# Swapping side chains on a minibinder for an Acinetobacter spore coat protein U domain

The surface this binder covers is a long stretch of β-structure on a spore coat protein U domain-containing protein from Acinetobacter. The 68-residue minibinder lays one strand between two target segments, hydrogen bonding to the backbone of both, and has two helices alongside.

Target sequence: MKFANILLMLILLQFSGNIYPAKQTSSIDVVTTIPVSCQFSNVSPQIIVSENGAVTSGNFTLNCNKNFQLQISSKSLKDGDISTSVKIDNGGKLNTIVKVSFMGNIYQLDGVKQIQVLDPSSSELGTISINLASPVHTTTPAGVYQDVLYLDATF

Starting binder: NNDEEDDGGRKRFKVRVVLVAGGDAAMEETERELREELANAETERERRFVLAMLEQTIAEIERRRAAR

The binder strand runs from about R10 to A21, pairing with target residues 143–153 on one side and 45–49 on the other. The binder's second helix lies over target P45, Q46, I48 and E51. Every structure here is computed and every outcome is inferred from those structures, with nothing measured. Each candidate is compared with the working design, meaning the best one so far, and swaps always refer to binder positions.

## 1. M27L

Binder M27, in the first helix, has no steady contact with the target. If M27L is made, binding is likely to be comparable, so methionine stays. Leucine makes no steady contact either, and exchanging two similar hydrophobic side chains probably changes little here.

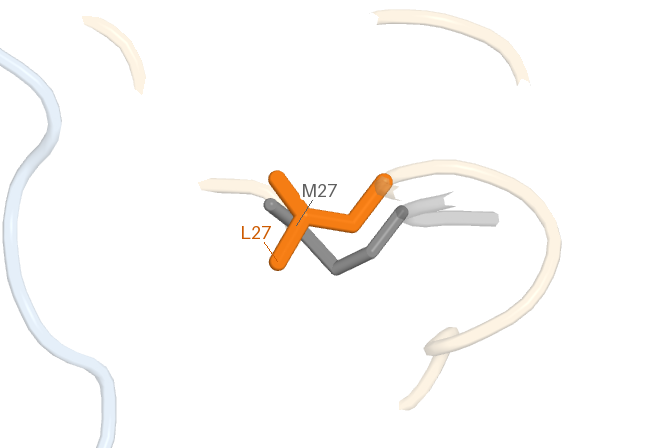
M27L with no target residue near enough to draw; in these close-ups the old side chain is gray, the new one orange and target residues blue. Each close-up shows one of several predicted models, with close polar atoms joined by dashes; the text counts only contacts that most of the models share.

## 2. G9M

Binder G9, in the loop before the strand, forms a backbone hydrogen bond with target F155. With G9M, predicted binding holds steady, and the swap is not kept. Methionine preserves the bond and adds packing against F155, but a flexible side chain at the end of the interface may be too exposed to contribute much.

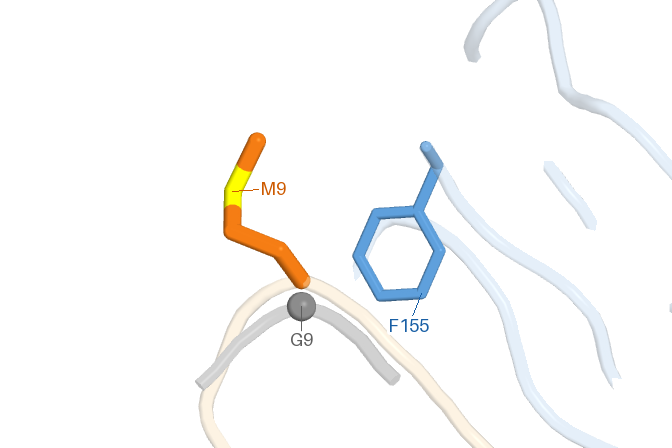
G9M beside target F155.

## 3. M53S

Binder M53, in the second helix, rests against target Q46. The model suggests that M53S has no real effect on recognition, and the working design is unchanged. Serine only grazes target P45 and Q46, while binder F49 picks up target N42 and V43. The methionine contact seems dispensable, or else the neighboring packing compensates.

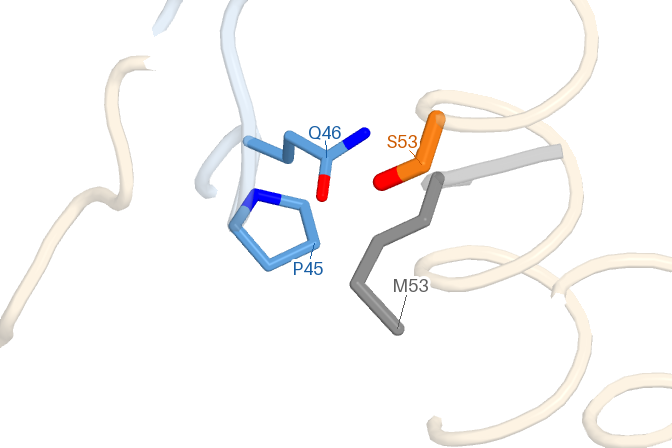
M53S with target P45 and Q46.

## 4. F13N/R64Y

Binder F13, on the strand, packs against target F40 and V43 and shares a backbone hydrogen bond with L151. Binder R64, in the second helix, forms a salt bridge with target E51. This variant is predicted to be a worse binder than the working design and is dropped.

Asparagine keeps the same partners, but offers a small polar amide to a hydrophobic patch. Tyrosine loses the salt bridge and hardly reaches target E51. Either change could be responsible.

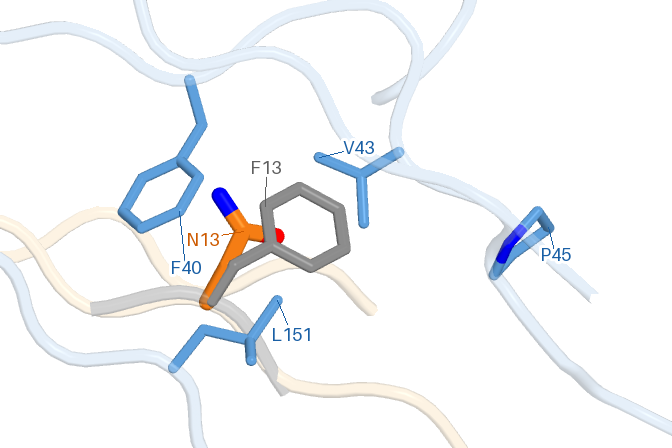
F13N with target F40, V43, P45 and L151.

## 5. R63K

Binder R63, in the second helix, only brushes target T56. The prediction flags R63K as a possible large affinity gain, and it becomes the working design.

Lysine makes no steady target contact. The new contacts are elsewhere: binder A26 meets target G143, binder F49 reaches target V43, and binder Q56 hydrogen bonds to target Q46. The binder may be seating itself better overall, but the contacts don't explain why this conservative swap would cause that.

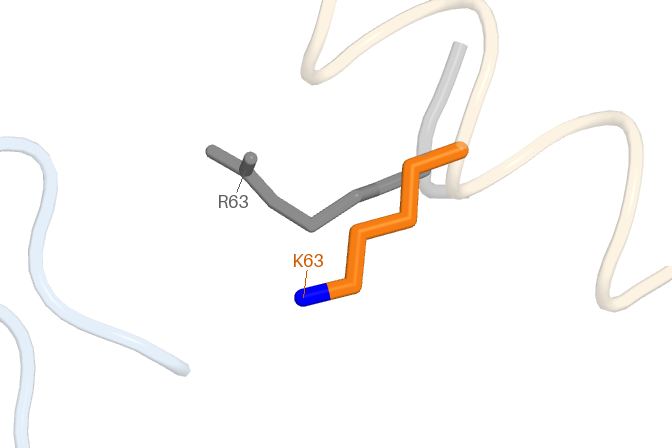
R63K with the old binder laid onto the new pose and no target residue near enough to draw.

## 6. R16K/V20P

Both positions are on the binder strand. R16 makes backbone hydrogen bonds with target P45 and I47 and packs against Q46, while V20 lightly touches target E51, G143 and V144. There is reason to expect that R16K/V20P makes binding stronger, and both swaps are carried forward.

Lysine retains the backbone bonds but leaves target Q46. Proline touches the target only lightly, and binder E29 gains target V144. Proline restricts the backbone and might help shape the end of the strand, though neither swap is tested alone.

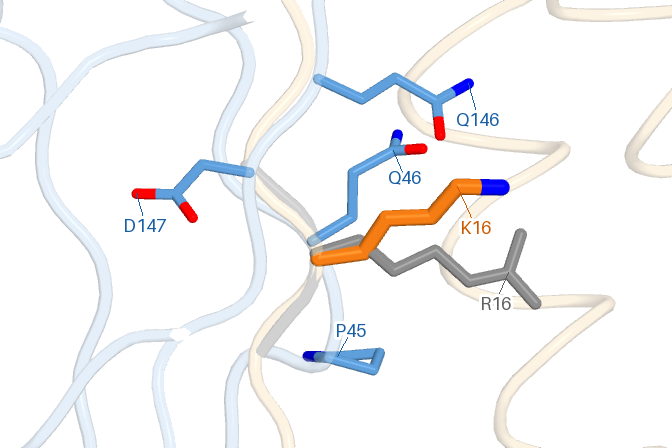
R16K with target P45, Q46, Q146 and D147.

## 7. F49H

Binder F49, in the second helix, sits against target V43 and P45. If F49H is made, binding is likely to be comparable, so phenylalanine remains. Histidine keeps P45 and gives up V43, suggesting that full hydrophobic coverage isn't needed here. The salt bridge from binder R64 to target E51 also disappears without an evident net cost.

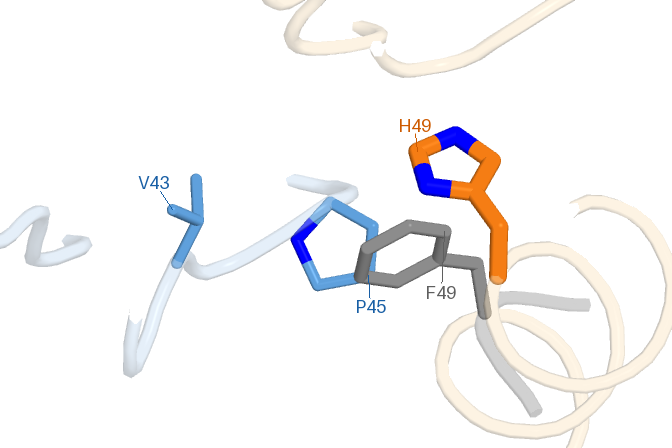
F49H with target V43 and P45.

## 8. R10Y

Binder R10, at the start of the strand, forms a salt bridge with target D152. With R10Y, computed binding stays level, and arginine is retained. Tyrosine hydrogen bonds to D152 and packs against it, which may be a fair exchange for the charge pair.

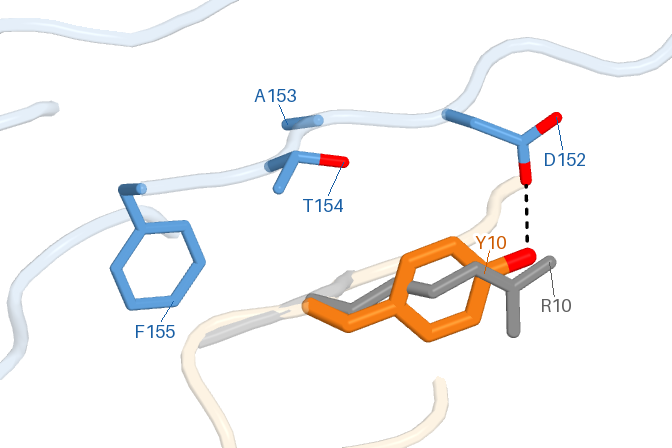
R10Y with target D152, A153, T154 and F155.

## 9. A26V

Binder A26, in the first helix, lies against target G143. The model suggests that A26V greatly hinders recognition, and it is discarded.

Valine still contacts G143, but three contacts vanish: binder E29 with target V144, binder F13 with target P45, and binder F49 with target V43. Glycine has no side chain, so the helix can come close to the target backbone here. Extra bulk probably disturbs that fit.

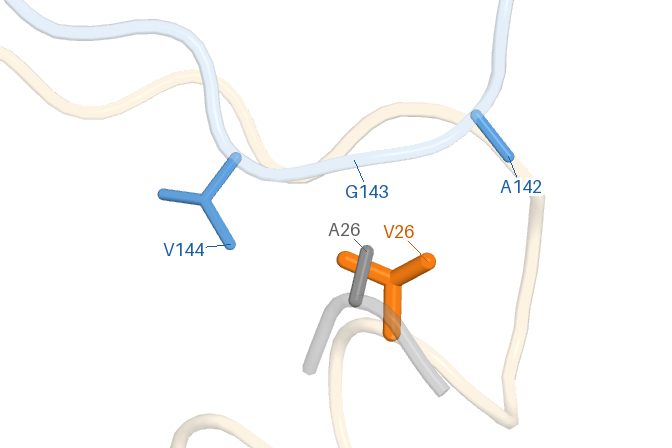
A26V with target A142, G143 and V144.

## 10. A26L

This candidate again replaces the binder alanine facing target G143. A26L is predicted to be a much worse binder than the working design, so alanine stays.

Leucine reaches G143 and loses the same three contacts. It suits a helix better than β-branched valine does, so their shared result points toward size as the problem.

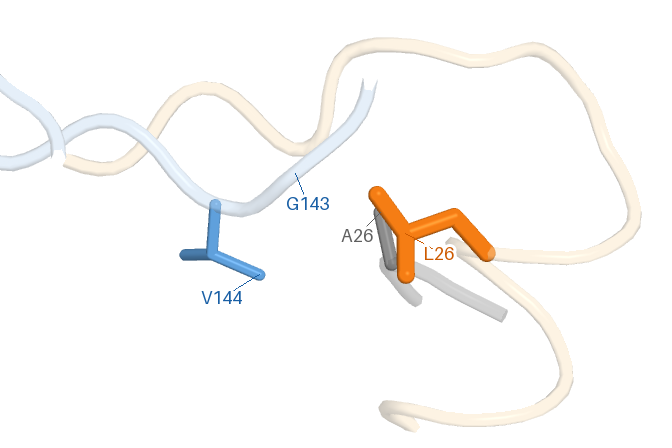
A26L with target G143 and V144.

## 11. K11E/F49M

Binder K11, on the strand, lies across target C38, F40 and F155 and makes a backbone hydrogen bond with A153. Binder F49 covers target V43 and P45. The pair is flagged as probably neutral for predicted affinity and is not adopted.

Glutamate keeps the backbone bond and packs against target C38, Q39 and F40, while methionine just skims P45. Unless the swaps offset each other, neither the positive charge at binder position 11 nor the ring at 49 seems essential.

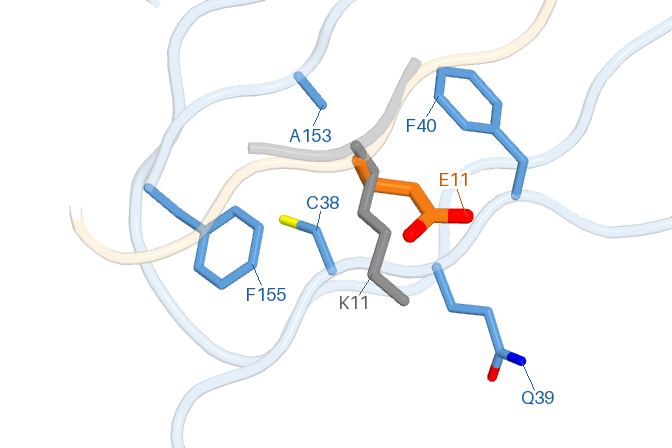
K11E with target C38, Q39, F40, A153 and F155.

## 12. T30I/T57N

Binder T30, in the first helix, makes marginal contact with target V144. Binder T57, in the second, hydrogen bonds to target Q46. There is reason to expect weaker binding from T30I/T57N, and both threonines stay.

Isoleucine packs against V144 and asparagine still bonds to Q46, so the contacts don't account for the loss or show which swap causes it.

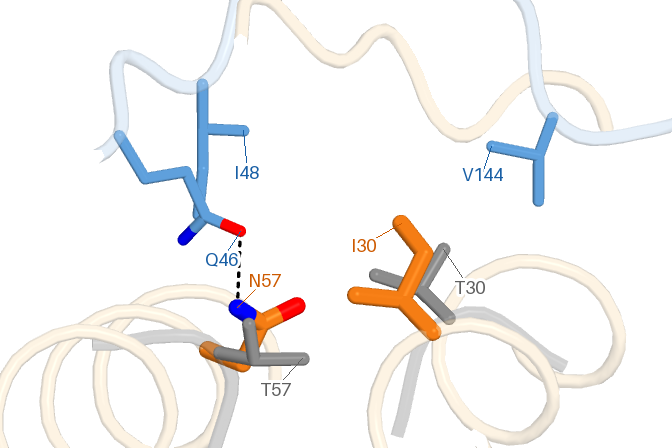
T30I/T57N with target Q46, I48 and V144.

## 13. E60F

Binder E60, in the second helix, leans on target I48. If E60F is made, binding is likely to be far poorer, so glutamate is kept.

Phenylalanine also packs against I48, and the contacts offer no clear explanation. A rigid ring may fit badly where a flexible side chain can touch isoleucine while leaving its charged tip in water.

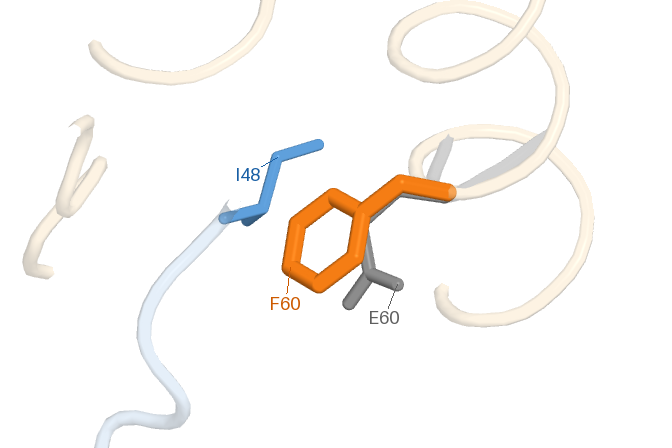
E60F beside target I48.

## 14. K11W/V17T

Binder K11 contacts target C38, F40 and F155. Binder V17, midway along the strand, packs against target I130, D147 and L149, with a backbone hydrogen bond to D147. With K11W/V17T, predicted binding deteriorates sharply, and neither swap is kept.

Tryptophan retains lysine's partners and adds a hydrogen bond to the target C38 backbone. Threonine adds one to the target D147 backbone, while binder R10 loses its salt bridge with target D152. Putting a hydroxyl against hydrophobic I130 and L149 is a plausible cost, but tryptophan's bulk could also matter.

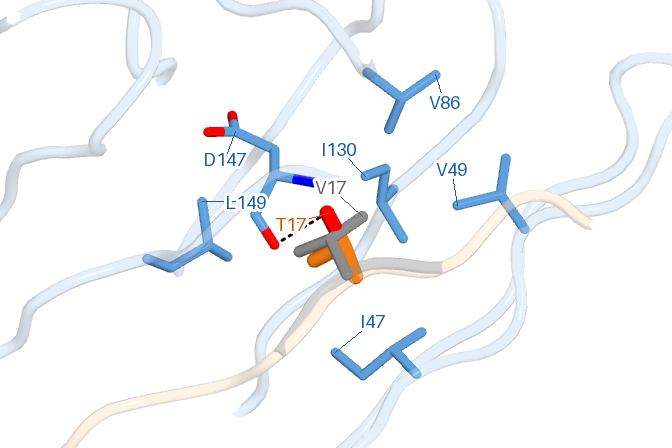
V17T with target I47, V49, V86, I130, D147 and L149.

## 15. K16Y

Binder K16 pairs through its backbone with target P45 and I47. The model suggests that K16Y severely hinders recognition, so lysine remains.

Tyrosine packs against target Q46, I48, V144 and Q146, but its backbone partners become I47 and V49, which normally pair with binder V18. This suggests that the strand has slipped by two residues, and that the extra packing cannot make up for the altered alignment.

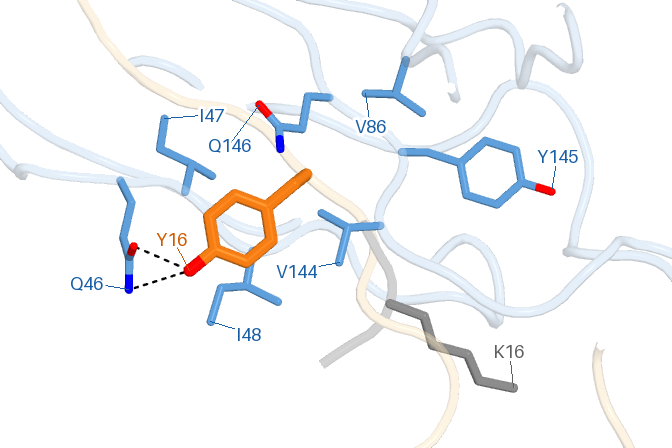
K16Y with target Q46, I47, I48, V86, V144, Y145 and Q146, the old binder laid onto the new pose.

## 16. F49W

Binder F49 still rests on target V43 and P45. F49W is predicted to be as good a binder as the working design, which stays as it is. Tryptophan contacts P45 but not V43. Together with the histidine and methionine results, this suggests a tolerant position at the rim of the interface.

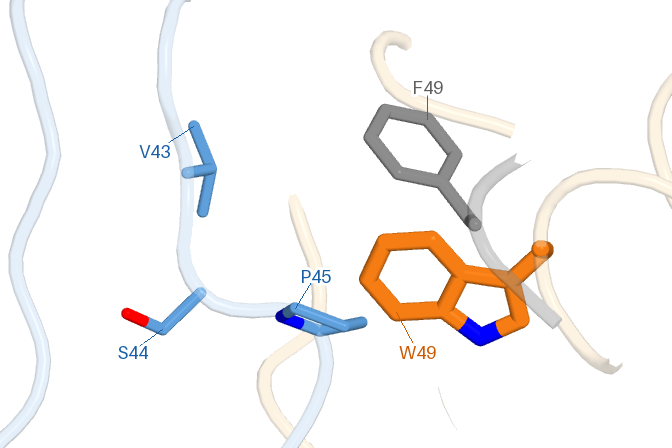
F49W with target V43, S44 and P45.

## 17. T30Y

Binder T30 only just reaches target V144. The prediction flags T30Y as a possible affinity gain, and it becomes the working design.

Tyrosine packs against V144 and hydrogen bonds to target Q46, while binder K16 gains packing with target Q46 and Q146. The long side chain probably helps by linking the two target segments that flank the binder strand. Isoleucine, tried earlier alongside T57N, reaches V144 but cannot form that hydrogen bond.

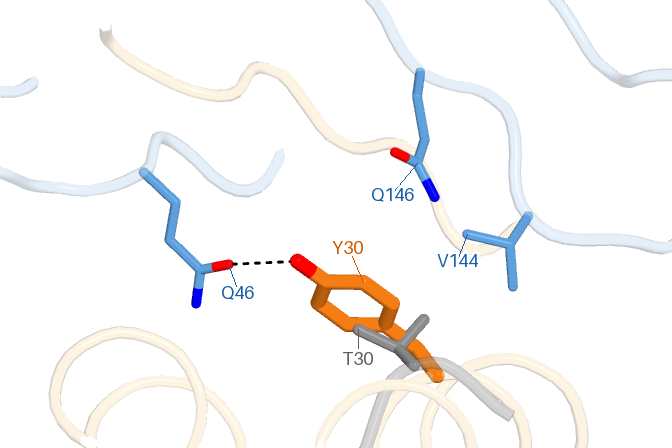
T30Y with target Q46, V144 and Q146.

## What this target wants

The best design is candidate 17, which carries R16K/V20P/T30Y/R63K. It is predicted to bind far better than the starting design, with a confidently modelled interface.

Final binder: NNDEEDDGGRKRFKVKVVLPAGGDAAMEEYERELREELANAETERERRFVLAMLEQTIAEIEKRRAAR

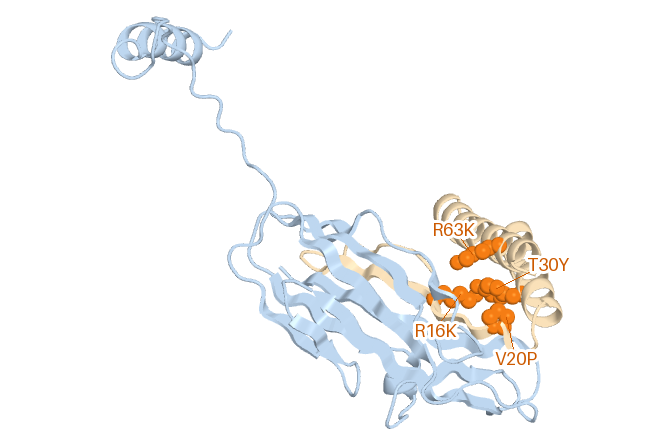
The final complex, with the target pale blue, the binder pale orange and the side chains that differ from the start shown as orange spheres.

The predictions favor a binder strand that keeps its backbone pairing with both target segments. Hydrophobic side chains carry much of that interface: binder F13 on target F40 and V43, V15 on I47, V17 on I130 and L149, and L19 on V49, V86 and L132. Polar swaps at binder positions 13 and 17 look risky, although each comes with a second change, and 15 and 19 are never varied.

Around the strand, the predictions favor a small alanine at binder position 26 opposite target G143, and a tyrosine at 30 spanning target V144 and Q46. They also favor K16 and P20, adopted as a pair, and K63, whose benefit appears indirect. Binder positions 9, 10, 27, 49 and 53 tolerate the replacements tried.

The swaps they most clearly disfavor are valine or leucine at binder position 26, tyrosine at 16 and phenylalanine at 60. All add hydrophobic bulk and still touch the target, so a larger side chain seems worthwhile only where it has room and leaves the strand pairing intact.